The target, a GAF domain-containing protein from Bacteroidia: MSKKLEKYDRLYEQIKQYIVTTEDIWARLATMEAVLHHKMQTFFWTGVYVLVDDELLVRSYQGPVACQKLRHHTGVCWAAVSSGKTVIVPNVEEFPGHIACNSASKSEIVIPLRDREGKVFGCLDVDSDRPDAFDEEDEQGLCKILSLLYSN

The starting design, a 90-residue minibinder: MEREVLERYRIDATDGDSVLEVSIFRRPDGDLAAEVRYGTPDPSSGEPVFFPFSIEEDVRDLEEGRAFLRRFVAFFSPEDAAKLRFEPAQ

Predicted starting complex, target first:
């Protein structure tokens, strides 16, 4: 197992302990964001956007002030919620339709968030100020942690 | 209000589970846009069930729309982009 995946496994166990006090998904997401953001050196911004009608609105996050509402139907977050798949962007300036909320962001990973029925209701959005900061190990680690969202 | 679809093409994605529908359409106000929709086949009918949201990009003309769609699809899968046949050269 890689050092990165070992770190995600340790954070998974830590988060699992923190979230036992409530089943509220918003409290759990905020906890996941805080732990991940403080422990992962490449995480420049860590947050959640939620679908409200036909808009993506920021809910909770760590890092500098971000767009409160994403421009309709363009950008990495919309690509993720529209496809239902994780989107990994090594260089945000090369993403077709990219929206720059913060010029320090260089790379990004966006994972759709799903309800109990599997319907996408938003996304976890992680930006780094380093290019090429995310790969399939980040997807694997983050998805494992997100599996705790509905756990007992 | 109804939009006017000018071009539309549907491909089965290389991942084996997704259907992509790309289109260029005119909005009711006269502006052009390019759209990418994702879906999956309905197990009972085989017809695509599209997710409720899409990617849209305002474009000035059909050429710009086709270029955007090729670039967008190629970002995720060059193989899937090669399936788009808006203007095959011959």
């Amino acid at each position: 197992m890689s050092k990165k995946l070992e770190k995600y496994d340790r954070l998974y166990e830590q988060i699992k302990q923190y979230i036992v006090t409530t089943e509220d998904i918003w409290a759990r997401l905020a906890t996941m964001e805080a732990v991940l953001h403080h422990k992962m050196q490449t995480f420049f911004w860590t947050g959640v956007y939620v679908l409200v009608d036909d808009e993506l609105l920021v809910r909770s996050y760590q890092g500098p002030v971000a767009c409160q509402k994403l421009r309709h139907h363009t950008g990495v977050c919309w690509a993720a919620v529209s496809s239902g798949k994780t989107v990994i962007v090594p260089n945000v300036e090369e993403f077709p339709g990219h929206i720059a909320c913060n010029s320090a962001s260089k790379s990004e990973i966006v994972i759709p968030l799903r309800d109990r029925e599997g319907k996408v209701f938003g996304c976890l959005d992680v930006d780094s100020d380093r290019p090429d900061a995310f790969d399939e190990e980040d997807e694997q680690g983050l998805c494992k942690i997100l599996s705790l969202l509905y756990s007992n | 209000m109804e939009r006017e679809v000018l071009e539309r093409y549907r491909i089965d994605a290389t991942d084996g589970d997704s259907v992509l529908e790309v289109s260029i359409f005119r909005r009711p106000d006269g502006d052009l846009a390019a759209e990418v929709r994702y879906g999956t086949p309905d197990p009972s009918s085989g017809e695509p069930v599209f997710f409720p949201f899409s990617i849209e990009e305002d474009v000035r003309d059909l050429e710009e729309g086709r270029a955007f769609l090729r670039r967008f699809v190629a970002f995720f899968s060059p193989e899937d982009a090669a399936k788009l046949r808006f203007e095959p050269a011959q």

The site combined a helical stretch of the target (Trp78, Ala79, Ser82, Ser83) with nearby strands and loops, including His73 and a nonpolar patch formed by Val87, Val89, Phe95 and Pro96. The binder met it with loops, two strands and its first helix.

All structures and binding outcomes here were computational estimates, and none was measured. Every change was made in the binder, and each design was built on and compared with the best so far, called the reference.

The first design put glutamate in place of Ile55 and valine in place of Phe75, and predicted binding worsened sharply. Ile55 had rested against the target's Trp78 and Ala79, and Phe75 against its Val89, Phe95 and Pro96. No reliable pose emerged. Either a charge on a nonpolar surface or the missing ring could have been responsible.

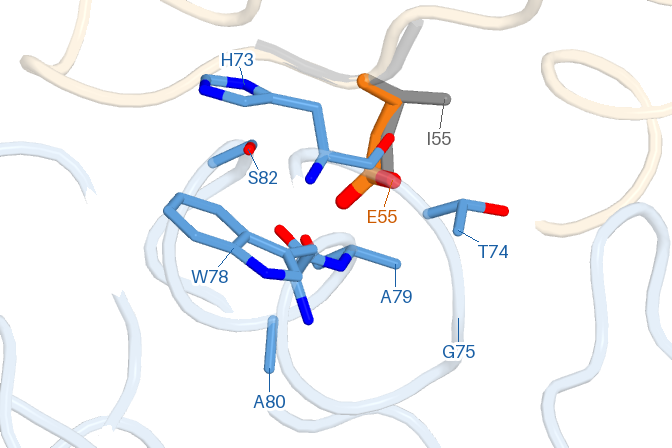
Glutamate in place of Ile55, overlaid on the earlier pose near target Trp78 and Ala79, with the old side chain gray, the new one orange and target residues blue. In every panel, a dashed line is a polar contact in that particular model; the description keeps to bonds found in a majority of the models.

For histidine in place of Phe53, the computation gave tighter binding. This loop residue gave up contact with the target's His73, kept Leu51, Asp54 and Trp78, and gained a hydrogen bond to Asp54. A ring with polar nitrogens may have suited these mixed surroundings. This design became the reference.

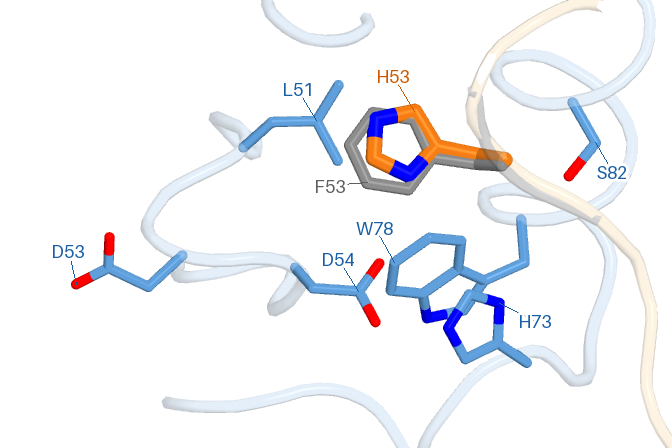
Histidine in place of Phe53, among target Leu51, Asp54, His73 and Trp78.

With arginine in place of Tyr38 and phenylalanine in place of Glu56, the predicted outcome was a large loss. Both were strand residues: Tyr38 had covered the target's Ser82 and Ser83, and Glu56 had paired backbone to backbone with its His73. The binder could not be placed with confidence, so the cause stayed open.

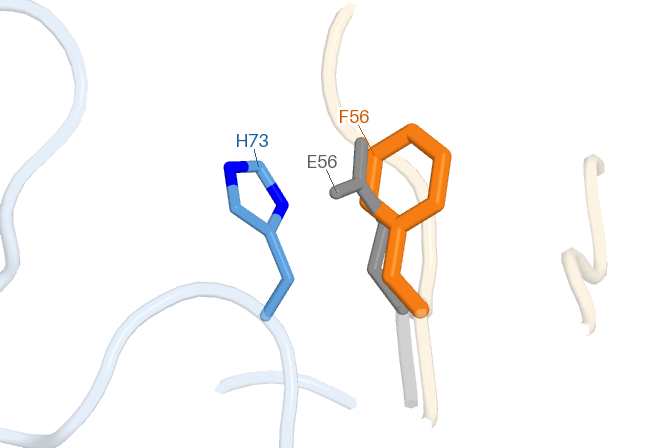
Phenylalanine in place of Glu56, beside target His73.

Modelled affinity decreased with histidine in place of Phe68 and aspartate in place of Phe76. These helix residues had lain on the target's nonpolar patch, Phe68 on Pro96 and Phe76 on Val87 and Phe95. The binder adopted another pose, in which His68 found no stable partner and Asp76 bonded to the target's Gln140 and Lys144, near the like-charged Asp9. The original patch probably suited a charge poorly.

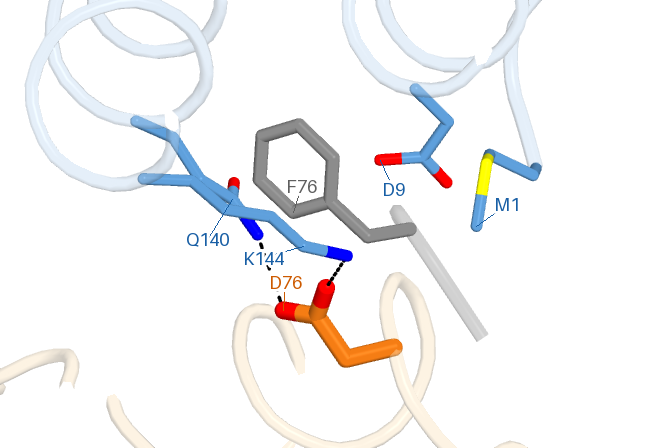
Aspartate in place of Phe76 near target Asp9, Gln140 and Lys144, with the old binder overlaid on the new pose.

The design with proline in place of Ser54 roughly matched the reference in expected affinity. This loop position kept its backbone hydrogen bond to the target's His73 and lost the one to Ser82, which the binder's His53 picked up, perhaps compensating. The change was not carried forward.

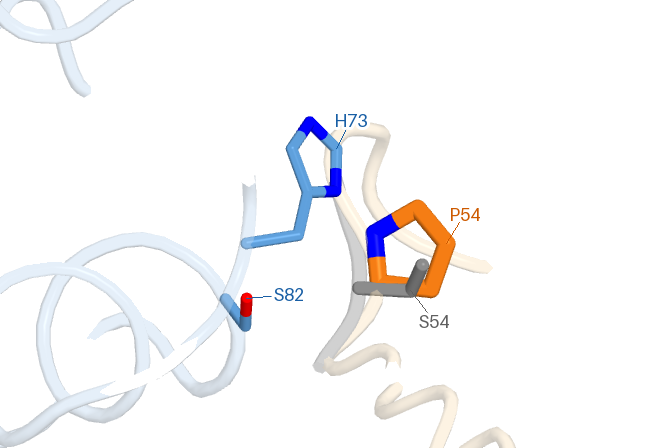
Proline in place of Ser54, with target His73 and Ser82.

Asparagine in place of Asp15, with tyrosine in place of Phe68, rendered the binder much weaker in the prediction. The neutral Asn15 lost the loop's salt bridge to the target's Lys85, though the binder's Asp17 took it over, and Tyr68 still lay on the target's Pro96. The contacts did not explain so large a drop.

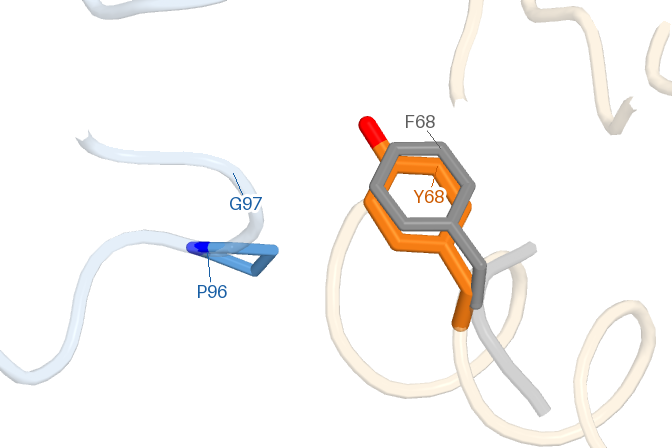
Tyrosine in place of Phe68, near target Pro96 and Gly97.

Next came asparagine in place of Phe51 and glutamine in place of Glu57, and predicted binding improved. The loop's Phe51 had leaned on the target's Ser83, whereas Asn51 hydrogen-bonded to the backbone of Ser82. On the strand, Gln57 turned a glancing contact with the target's Thr74 into a hydrogen bond. Meanwhile the binder's His53 left the target's Asp54 for Val81. Neutral amides plausibly suited these polar partners, though neither could be credited alone. Both entered the reference.

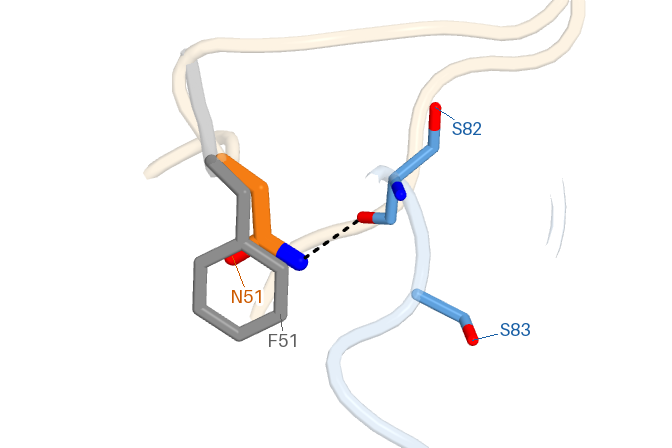
Asparagine in place of Phe51, beside target Ser82 and Ser83.

Far weaker binding was computed for glutamine in place of Phe75. The ring had spanned the target's Val89, Glu94, Phe95 and Pro96, while glutamine reached only Phe95 and Pro96. This single change suggested that the helix needed a broad nonpolar side chain here.

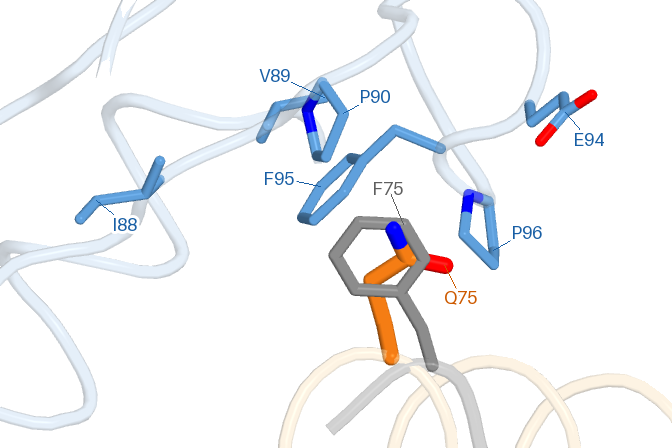
Glutamine in place of Phe75, among target Val89, Glu94, Phe95 and Pro96.

The result of asparagine in place of Tyr38 and leucine in place of Phe72 was a predicted loss. Both kept their target partners, Ser82 and Ser83 for the strand residue and Phe95 and Pro96 for the helix residue. However, the binder's Ser54 lost its bond to Ser82, and its Ile55 left Trp78. Smaller side chains may have seated the interface less snugly.

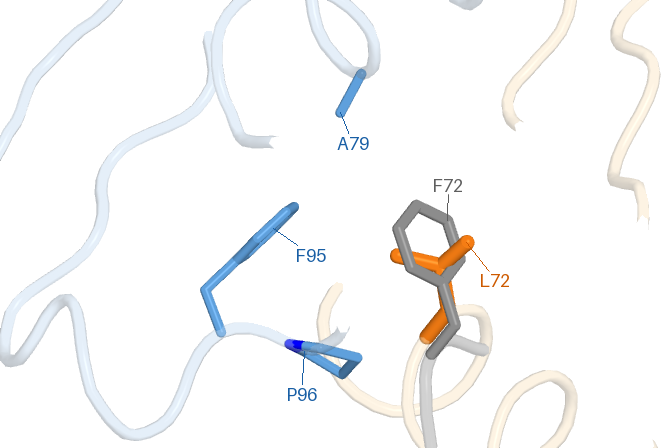
Leucine in place of Phe72, near target Ala79, Phe95 and Pro96.

Following serine in place of His53 and leucine in place of Phe72, expected affinity fell steeply. Ser53 touched the target's Trp78 and Ser82 but no longer Leu51 or Val81, while Leu72 stayed on Phe95 and Pro96. Serine was probably too short to replace a ring, although the leucine may have shared the blame.

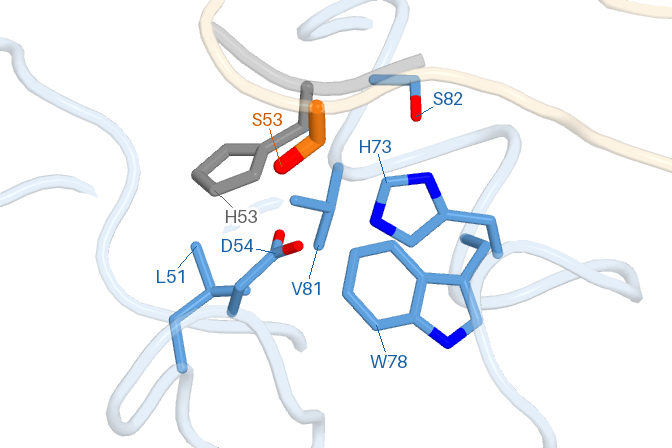
Serine in place of His53, among target Leu51, Trp78, Val81 and Ser82.

The design carrying valine in place of Ile55 and glutamine in place of Glu56 exceeded the reference in modelled affinity. Val55 kept the target's Ala79 but released Trp78, Gln56 preserved the backbone pairing with His73, and the binder's Phe72 now reached Ala79 too. The shorter valine may have made room, or removing a charge may have helped. This became the new reference.

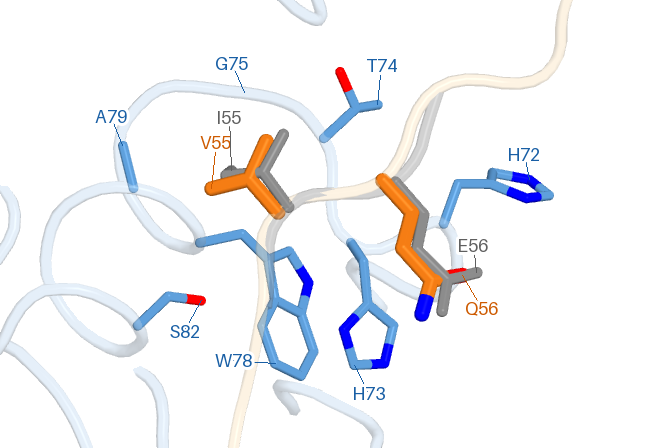
Valine in place of Ile55 and glutamine in place of Glu56, near target His73, Trp78 and Ala79.

Glycine in place of both Phe68 and Arg71 left the binder far weaker by prediction. Both side chains had pressed on the target's Pro96, which Gly68 no longer held and Gly71 only grazed. Binder contacts with the target's Thr74, Ala79 and Val81 also disappeared. Besides removing packing surface, glycine tends to destabilize helices, which might explain the wider disruption.

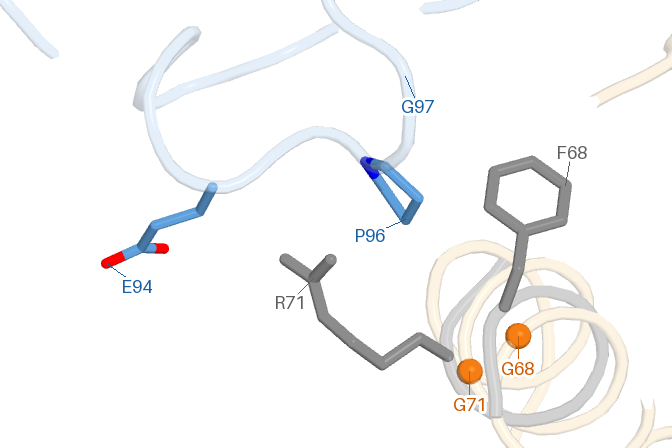
Glycine in place of Phe68 and Arg71, near target Glu94, Pro96 and Gly97.

With tyrosine in place of Phe72, predicted binding worsened. The ring stayed on the target's Phe95 and Pro96 but lost Ala79, suggesting that the added hydroxyl fitted poorly in this nonpolar spot.

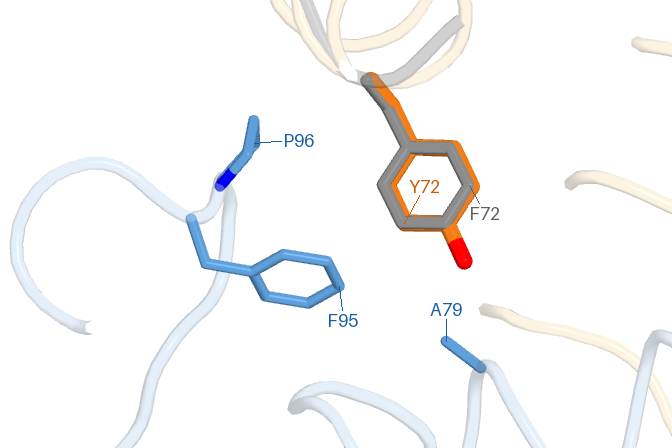
Tyrosine in place of Phe72, with target Ala79, Phe95 and Pro96.

Weaker binding was computed for isoleucine in place of Tyr38. The target's Ser82 and Ser83 remained its partners, so the contacts offered no explanation. A flat ring may simply have covered them better than a branched chain.

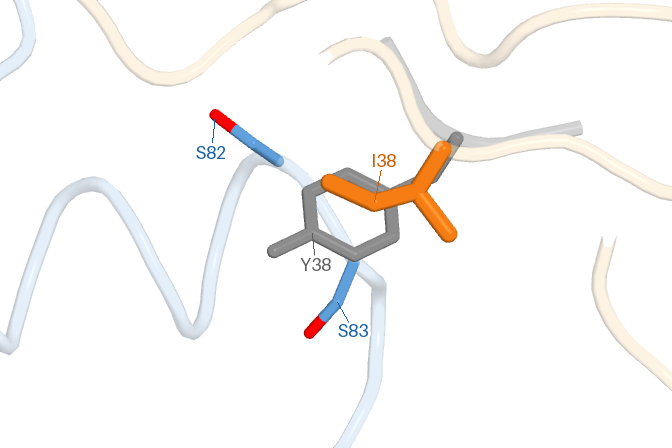
Isoleucine in place of Tyr38, beside target Ser82 and Ser83.

For serine in place of Tyr38 and leucine in place of Phe72, the expected outcome was a loss. Ser38 kept only the target's Ser83, and Leu72 lost Ala79 while retaining Phe95 and Pro96. The binder's His53 also left Val81, though its Asp17 gained a salt bridge to Lys85. Reduced packing was a plausible cause.

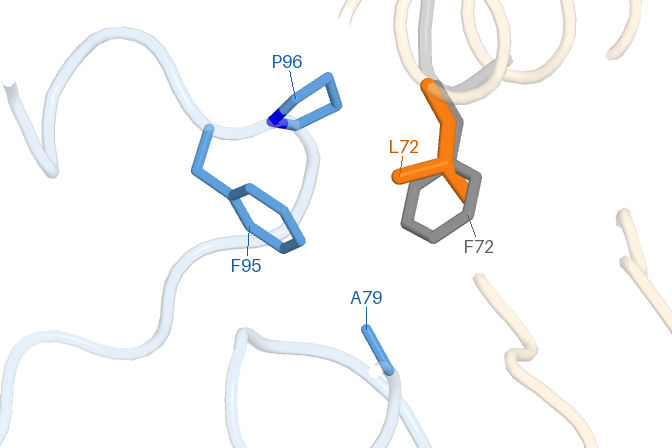
Leucine in place of Phe72, alongside target Ala79, Phe95 and Pro96.

The best design overall was therefore the one that introduced Val55 and Gln56, having inherited Asn51, His53 and Gln57. Its modelled interface was confident, and it was predicted to bind far better than the start.

Its sequence: MEREVLERYRIDATDGDSVLEVSIFRRPDGDLAAEVRYGTPDPSSGEPVFNPHSVQQDVRDLEEGRAFLRRFVAFFSPEDAAKLRFEPAQ

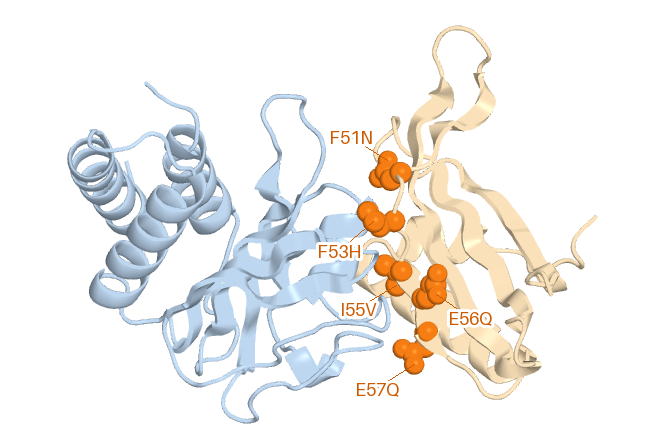
The final complex, with the target pale blue, the binder pale orange and side chains differing from the start as orange spheres.

For this target, the predictions favored a helix presenting phenylalanines at 68, 72, 75 and 76, alongside Arg71, to the target's Val87, Val89, Phe95 and Pro96. Single changes supported Phe72 and Phe75 most directly, as well as Tyr38 over the target's Ser82 and Ser83. Along the neighboring loop and strand, they favored histidine at 53 against the target's Leu51 and Trp78, a compact nonpolar residue at 55 against Ala79, and neutral amides at 51, 56 and 57, with the backbone bonds to His73 intact. Position 54 tolerated proline, and the best design kept Asp15 paired with the target's Lys85. The changes to avoid, several seen only in pairs, were polar, charged or glycine replacements on the helix face, charge at 55, and smaller side chains in place of the rings at 38, 53 and 72.